Student: The target is a Nudix hydrolase domain-containing protein from Actibacterium, and the chain used here may be just one domain of it. Target sequence: MTDRAAFAAIGALPERIEFEAAIVIARDSSDRILMQLRDDIPKIAAPGMWCLFGGGQEGQETLAQAAQREFWEETGVMLGPDELSPFARIATAARPDGVLYAYQSLRLLTPDAIKLGEGAGFAFLTASQIENLPVVRSSRLVIEHFFSQL
The binder is a 78-residue minibinder. Starting sequence: MTLLEFLRELSDEIQNALIAVDKMPAGEDTDAVRDFLQDILIKLHGIIAKVKKEEIGDNWEKYSSKQGTPDSEYRKRR

Predicted structure:
């Protein structure tokens, strides 16, 4: 499979990749991006910031399987493998040897589909709203790249 | 009903209003109402985050969450 090569690089990537995780760009019919607001707790990463849903691989999962599982756990939506399209890859904001692989959902979603599993809340955000909110840097850059391709 | 449960119910009500607005004909007035409701929703979620923080208080070190740190999520590659 050429699934890593299918993800367009955003910026410099590490020479040695120690960690891989998947994130998902999901949108509504008006190109608003589904995002979560993280809990504002010192123990967790990026407390009180908005980010894309996703997470790391578990066991022997592929990146696509991790994307499906994490998205379902966090939103209640089970995306099929043919509904996840490789979009972009970017070094993590937390460390230079990690890479986030962003899929885009080919299925358009609406708020009533979401059963938030964790975090303070969710919203389908416009580009202007994302610009003016505290958004995790990797999510911001991926979303900015996404809007540049529209 | 706890304060968090009440705030979550308000969030659901605003989401339902947004769904209803999305079924209305597109136009300047519809877009304005949607933007207004969305702004309220964003602020409400910020309030929810603060209320959760206050209810956890000094117990945050023991707080269990799937929203772990990026370092903790990515440290074990082996």
């Amino acid at each position: 499979m050429t699934d890593r090569a299918a993800f367009a690089a955003i910026g410099a990537l590490p020479e040695r990749i120690e960690f891989e995780a998947a994130i998902v760009i999901a949108r509504d019919s008006s190109d608003r991006i589904l995002m979560q607001l993280r809990d504002d707790i010192p123990k967790i990463a990026a407390p009180g910031m908005w980010c894309l849903f996703g997470g790391g691989q578990e066991g022997q999962e592929t990146l696509a399987q991790a994307a499906q599982r994490e998205f379902w756990e966090e939103t209640g939506v089970m995306l099929g493998p043919d509904e996840l399209s490789p979009f972009a890859r970017i070094a993590t904001a937390a460390r230079p040897d990690g890479v986030l692989y962003a899929y885009q959902s080919l299925r358009l979603l609406t708020p009533d589909a979401i059963k938030l599993g964790e975090g303070a809340g969710f919203a389908f955000l416009t580009a202007s709203q994302i610009e003016n909110l505290p958004v995790v840097r990797s999510s911001r850059l991926v979303i900015e790249h996404f809007f540049s391709q529209l | 009903m706890t304060l968090l449960e009440f705030l979550r119910e308000l969030s659901d009500e605003i989401q339902n209003a947004l769904i209803a607005v999305d079924k209305m004909p597109a136009g300047e007035d519809t877009d304005a109402v949607r933007d207004f409701l969305q702004d309220i929703l964003i602020k409400l979620h910020g309030i929810i985050a603060k209320v959760k923080k206050e209810e956890i208080g000094d117990n945050w070190e023991k707080y269990s969450s799937k929203q772990g740190t990026p370092d903790s999520e990515y440290r074990k590659r082996r």
What does the binding site offer?

Tutor: A mixed surface. Leu37, Trp50 and the strand from Ala120 to Leu125 are mostly greasy. Beside them, a loop carries Asp39, Asp40, Ile41, Pro42 and Lys43. Pro111 and Asp112 sit on a helix, and Arg32 adds positive charge. Everything here, poses and binding effects alike, is computed; nothing has been measured in a laboratory. For the starting binder, the modelled position on the target is still uncertain.

Student: Take the double mutant I42Q with H45E, both in the binder's second helix. Does it give better affinity for the target than the starting design has?

Tutor: No, poorer affinity is predicted. Neither the start nor this mutant has a dependable modelled pose, so there are no contacts to compare. One possible reason is that both substitutions add polarity, and Glu45 adds charge, which a greasy surface would not welcome. The pair can't be separated, and the starting design stays the best.

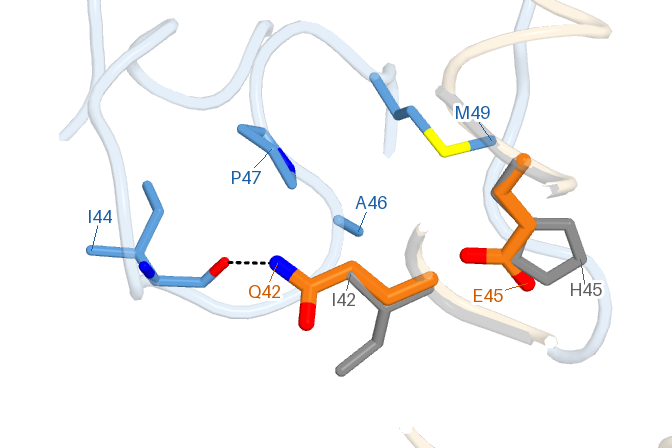
Close-up of I42Q and H45E, with the old binder laid onto the new pose, near target residues Ile44, Ala46, Pro47 and Met49; the old side chains are gray, the new ones orange and the target's residues blue. Only one of the repeated predictions is pictured each time, with dashes for its possible hydrogen bonds; the text goes by what most predictions agree on, which may be fewer bonds.

Student: Next is D31E, also in helix 2. Is this mutant worth synthesizing if my goal is tighter binding?

Tutor: Yes, likely worth it: the predicted gain over the start is large. The contacts don't explain it, though. Asp31 has no reliable pose to judge from, and Glu31 makes no lasting contact with the target. The negative charge is kept on a slightly longer side chain, so any benefit is probably indirect. D31E is carried forward.

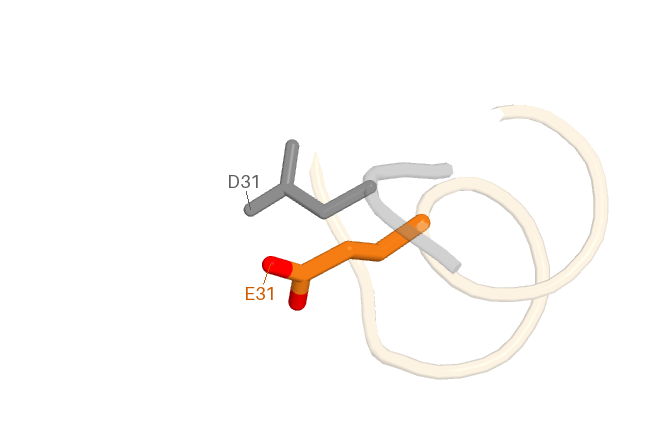
Close-up of D31E, with no target residue near enough to be drawn.

Student: G46P changes a helix 2 glycine that lightly touches the target's Leu37. Can I order it without worrying about losing binding?

Tutor: No, binding likely drops, and by a lot in the predictions. The reliable pose disappears, and the light contact with Leu37 goes with it. Proline is rigid and fits poorly in the middle of a helix, so a disturbed helix 2 is a reasonable inference. The best design so far remains the one with D31E alone.

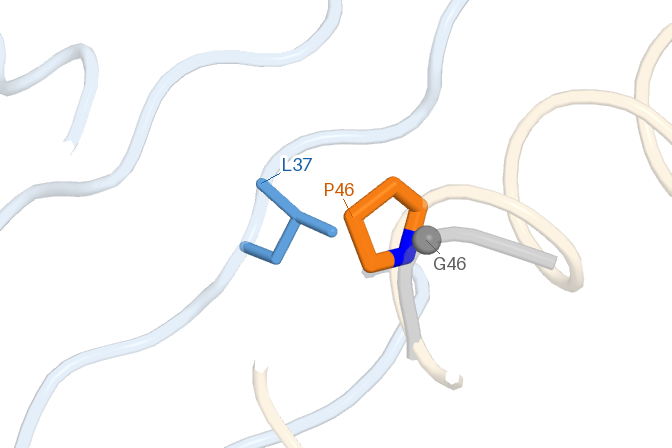
Close-up of G46P beside the target's Leu37.

Student: Now R34E together with L41E, both in helix 2. Arg34 lies along the target's Arg32 despite their like charges, and Leu41 lightly touches Phe122 and Ala123. Is binding better after this, or not?

Tutor: Not. It's predicted to be far worse, and no trustworthy pose is left. Glu34 would put a negative charge near Arg32, which sounds helpful, but Glu41 would put one against greasy Phe122 and Ala123. The second change may be the costly one, though the pair doesn't prove it. Neither substitution is kept.

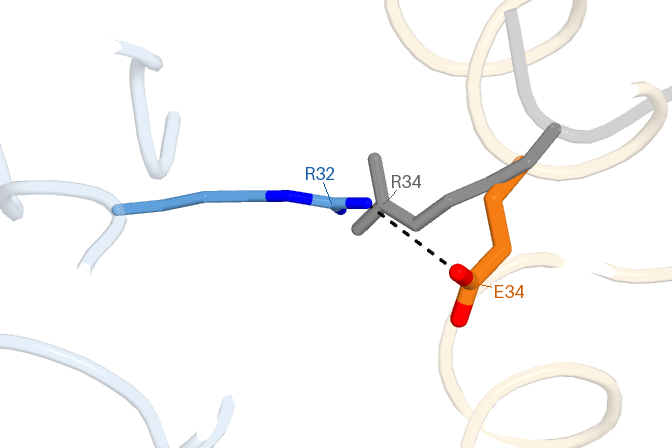
Close-up of R34E beside the target's Arg32.

Student: R34A comes with R78E, at the binder's last residue, where the arginine brushes the target's Leu100. Should this double mutant be avoided?

Tutor: Yes, predicted binding drops sharply, and again the pose can't be relied on. Ala34 is too short to replace the arginine's reach along Arg32, while Glu78 reverses the charge at the tail. Either change could be responsible, so the D31E design stays in front.

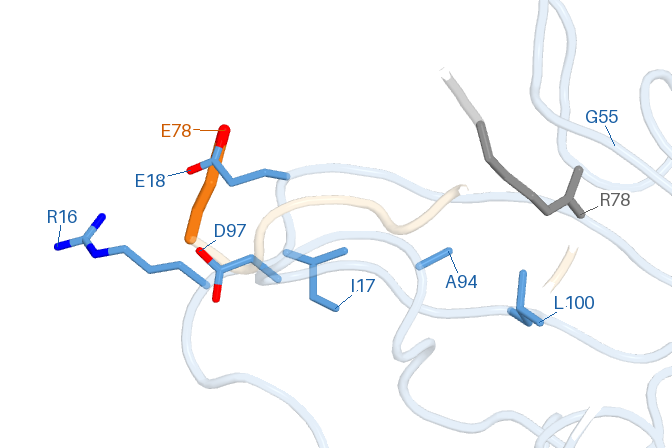
Close-up of R78E, with the mutant laid onto the earlier design's pose, near target residues Arg16, Ile17, Glu18, Gly55, Ala94, Asp97 and Leu100.

Student: I19Q is in helix 1, where Ile19 rests against the target's Pro111 and Asp112. What's the verdict?

Tutor: Unfavourable, with weaker predicted binding. Gln19 still touches Asp112 but loses Pro111, probably because a polar side chain is a poorer partner for proline's greasy ring. The pose shifts, and two contacts appear elsewhere: a salt bridge from Lys50 to the target's Asp40, and Trp60 resting on its Lys43. They don't make up the difference, and Ile19 stays.

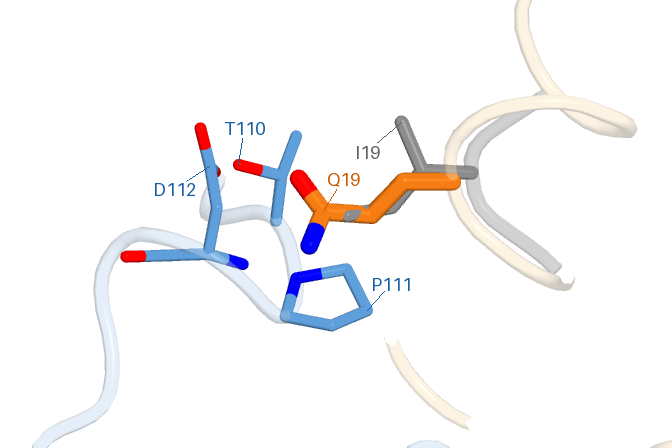
Close-up of I19Q with target residues Thr110, Pro111 and Asp112.

Student: R78Q revisits the tail on its own, replacing the arginine that grazes Leu100. Does it give better affinity than the best design so far?

Tutor: No, about equal affinity is predicted. Gln78 loses the faint touch on Leu100, and in a shifted pose Trp60 gains contact with the target's Lys43. The original contact is so slight that losing it plausibly costs little. With no gain to justify a change, Arg78 stays.

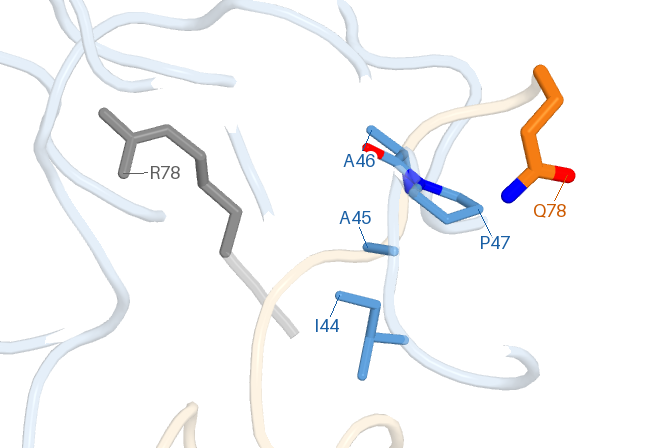
Close-up of R78Q, with the old binder laid onto the new pose, near target residues Ile44, Ala45, Ala46 and Pro47.

Student: Q15W is in helix 1. Gln15 lies against the target's Pro111 and Phe122, and its side chain hydrogen-bonds to the backbone of Phe122. Is the tryptophan mutant worth synthesizing for tighter binding?

Tutor: No, it probably binds worse, according to the predictions. That is surprising locally, because Trp15 touches Pro111, Ile114, Leu116, Phe122 and Phe124 and hydrogen-bonds to the backbone of Pro111. But the pose shifts. Asp22 swaps its salt bridge with Arg32 for contact with Pro111, Glu31 and Asp35 each gain a salt bridge with Arg32, and Gln38 loses its hydrogen bond and packing with the target's Gln129. Perhaps the bulky ring fits only by displacing other contacts. Gln15 is retained.

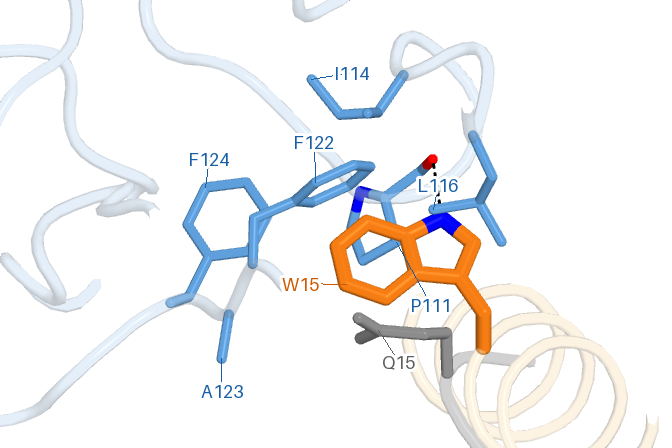
Close-up of Q15W with target residues Pro111, Ile114, Leu116, Phe122, Ala123 and Phe124.

Student: I19V returns to the helix 1 position facing Pro111 and Asp112. Can I order it without worrying about losing binding?

Tutor: Yes, binding should improve, by a plain margin in the predictions. Val19 keeps both contacts, and Trp60 now reaches Lys43 in a slightly moved pose. Valine is smaller than isoleucine but equally greasy, so it may simply fit better; the contacts alone don't settle it. I19V joins D31E in the best design so far.

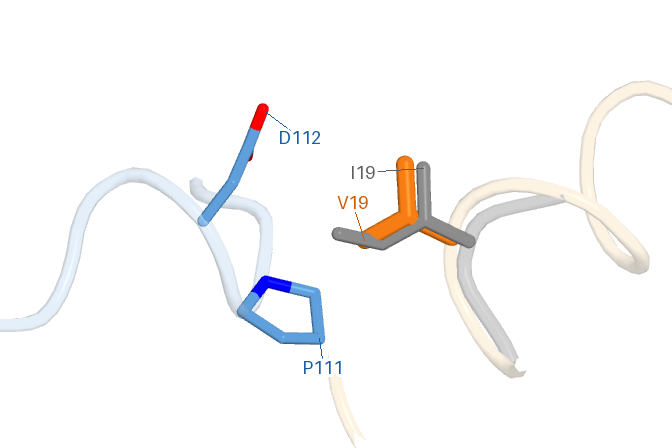
Close-up of I19V with target residues Pro111 and Asp112.

Student: R34K and I56V come together in helix 2. Arg34 lies along Arg32, and Ile56 packs against the target's Ile41. Is binding better after both, or not?

Tutor: Not. It's predicted to be far worse. Lys34 keeps its place along Arg32, but Val56 has no lasting contact, possibly because it is shorter. In the shifted pose Glu31 gains a salt bridge with Arg32 and hydrogen bonds to Ser30 and Arg32, while Gln15 leaves Pro111 and Gln38 leaves Gln129. The lost Ile41 contact is suggestive, but the pair can't assign blame. Both substitutions are dropped.

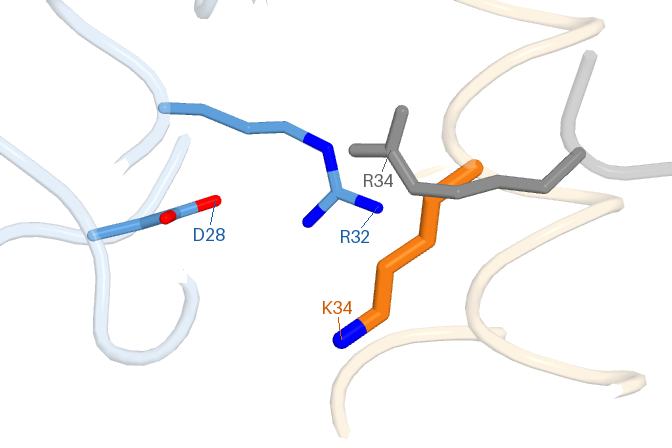
Close-up of R34K with target residues Asp28 and Arg32.

Student: L41F puts an aromatic ring in helix 2 where Leu41 lightly touches Phe122 and Ala123. Should it be avoided?

Tutor: Yes, predicted binding drops by a large amount. Phe41 actually makes fuller contact with Phe122 and Ala123. Elsewhere, Gln15 loses its packing on Pro111 and its bond to the backbone of Phe122, and Arg34 leaves Arg32. New hydrogen bonds, from Arg8 to the backbone of Gly119 and from Gln15 to the backbones of Pro111 and Ile114, don't compensate. The larger ring probably pushes the binder out of its preferred position. Leu41 stays.

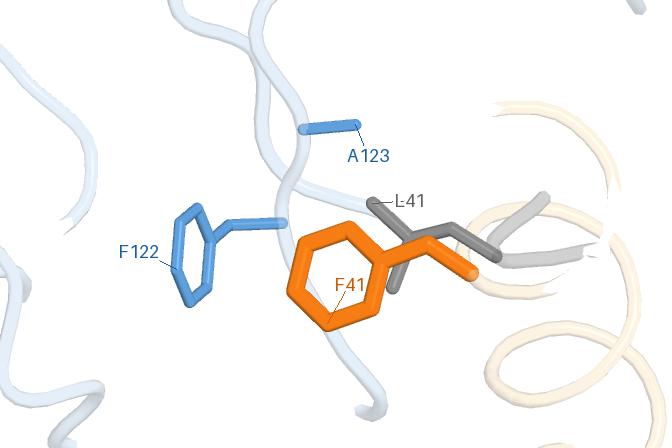
Close-up of L41F with target residues Phe122 and Ala123.

Student: Q67E is in a binder loop, where Gln67 just reaches the target's Glu118. What's the verdict?

Tutor: Unfavourable, with much weaker predicted binding. Glu67 still only grazes Glu118, and now two negative charges face each other, a likely penalty. Arg8 gains a hydrogen bond to the backbone of Gly119 and Arg75 gains contact with Ile44, yet the mutant falls well short. So slight a contact hardly accounts for the size of the loss. Gln67 remains.

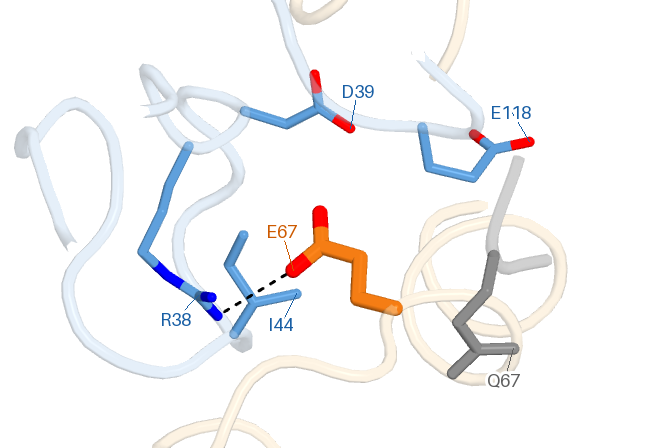
Close-up of Q67E, with the old binder laid onto the new pose, near target residues Arg38, Asp39, Ile44 and Glu118.

Student: K53T is in helix 2, where Lys53 forms a salt bridge with Asp40. It is paired with E61L in helix 3, where Glu61 lightly touches Lys43. Does the pair give better affinity than the best design so far?

Tutor: No, far poorer affinity is predicted. Thr53 hydrogen-bonds to the backbone of Asp40 and touches Ile41, but it can't form the salt bridge. Leu61 loses its touch on Lys43. Lys50 picks up a salt bridge with Asp40, Lys52 meets Asp39 and Ile42 meets Trp50, while Gln38 and Ile42 both leave Gln129. Each substitution removes a charge that faced its opposite, a plausible reason, though their shares are unknown. Neither is adopted.

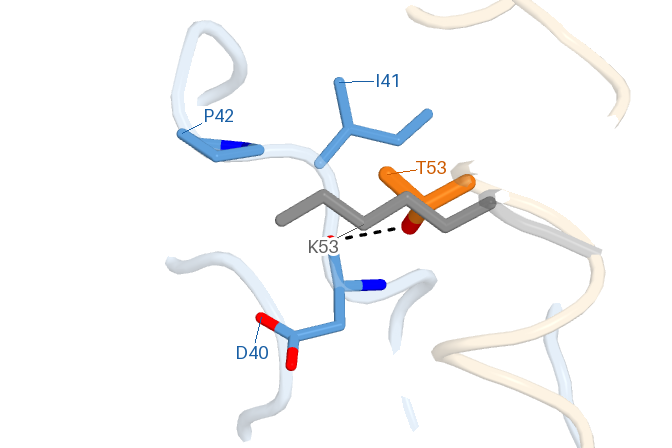
Close-up of K53T with target residues Asp40, Ile41 and Pro42.

Student: I42V trims a helix 2 side chain that packs against the target's Leu125, Gln129 and Leu133. Is this mutant worth synthesizing?

Tutor: No, it probably binds much worse, on these predictions. Val42 keeps Leu133 and gains Trp50, but loses Leu125 and Gln129. The shorter side chain likely fills this pocket less well. Arg8 gains a hydrogen bond to the backbone of Ala120, which isn't enough. Ile42 stays.

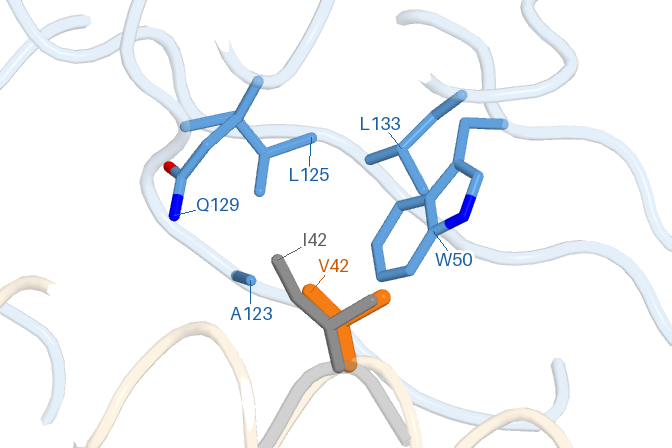
Close-up of I42V with target residues Trp50, Ala123, Leu125, Gln129 and Leu133.

Student: H45W is in helix 2, where His45 packs against Gly121 and Phe122 and its side chain hydrogen-bonds to the backbone of Phe122. It comes with W60E in helix 3, where Trp60 rests on Lys43. Can I order the pair without worrying?

Tutor: No, binding likely drops, and the predicted loss is large. No dependable pose survives, so every one of those contacts is in doubt. Trp45 may be too bulky for its spot, and Glu60 gives up a broad aromatic surface, even though its charge is opposite to that of Lys43. The two effects can't be told apart. The best design so far keeps His45 and Trp60.

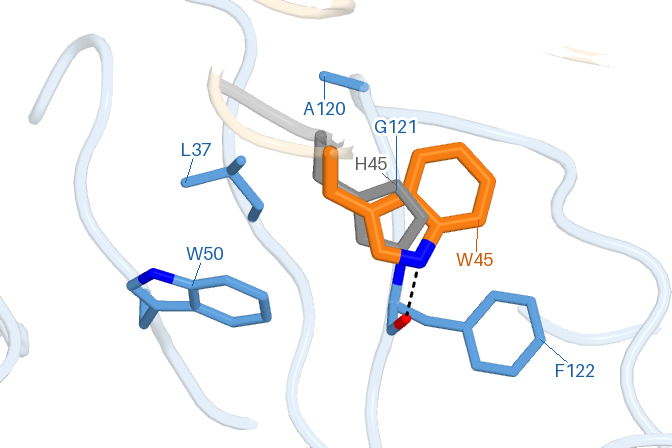
Close-up of H45W with target residues Leu37, Trp50, Ala120, Gly121 and Phe122.

Student: H45V tries a small greasy side chain at that same helix 2 position, alongside P70E in a loop, where Pro70 has no lasting contact. Is binding better after this, or not?

Tutor: Better, yes, by a plain predicted margin. Val45 gives up Phe122 and the hydrogen bond to its backbone, but packs against Leu37, Trp50, Ala120 and Gly121. Glu70 lightly touches Lys43 and Ala45, and Lys52 now meets Asp39. A greasy side chain suits that greasy patch, which may be the main benefit, but P70E could contribute too. Both substitutions are carried forward.

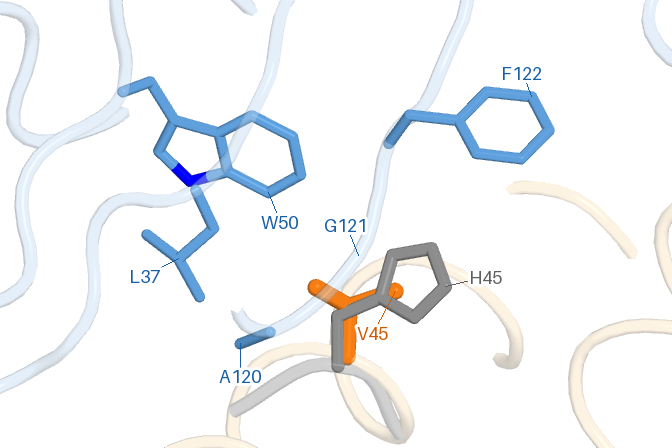
Close-up of H45V with target residues Leu37, Trp50, Ala120, Gly121 and Phe122.

Student: So which design finishes on top?

Tutor: The one combining D31E, I19V, H45V and P70E. It is predicted to bind far better than the start, with a confidently modelled interface. Final sequence: MTLLEFLRELSDEIQNALVAVDKMPAGEDTEAVRDFLQDILIKLVGIIAKVKKEEIGDNWEKYSSKQGTEDSEYRKRR

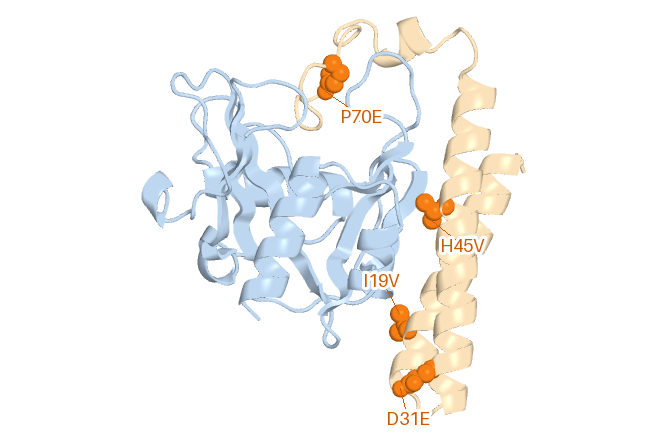
The whole final complex, with the target pale blue, the binder pale orange and the side chains that differ from the start shown as orange spheres.

Student: What does this target want from a binder?

Tutor: The predictions favor a greasy core on helix 2. Position 42 wants isoleucine, since valine alone costs a lot. Position 41 wants leucine: phenylalanine alone does badly, and glutamate fails in a pair. Position 45 seems to suit valine, while glutamate and tryptophan lose there, though all three were tried with partners. Ile56 against Ile41 looks worth keeping, with the same caution.

On helix 1, position 19 wants a compact, greasy side chain against Pro111: valine beats isoleucine, which beats glutamine. Gln15 does better than tryptophan, so more contact isn't automatically better.

Around the core, charge should be matched. Lys52 and Lys53 pair with Asp39 and Asp40, Asp22 with Arg32, Asp71 with Arg95, and Lys76 with Glu58, Glu70 and Glu73. Of these, only Lys53 was varied, and only in a pair. Arg34 is kept because every replacement loses, but each came with another change. Trp60 on Lys43 also looks useful, with the same doubt. Tyr74, which reaches Ile23, Leu52 and Leu100, is modelled as a broad contact but was never varied.

Avoid proline at position 46, extra negative charge at position 67 near Glu118, and polar or charged side chains facing the greasy strand. The tail's Arg78 tolerates glutamine. The large predicted gain from D31E, without a lasting contact, is a reminder that contacts don't explain everything.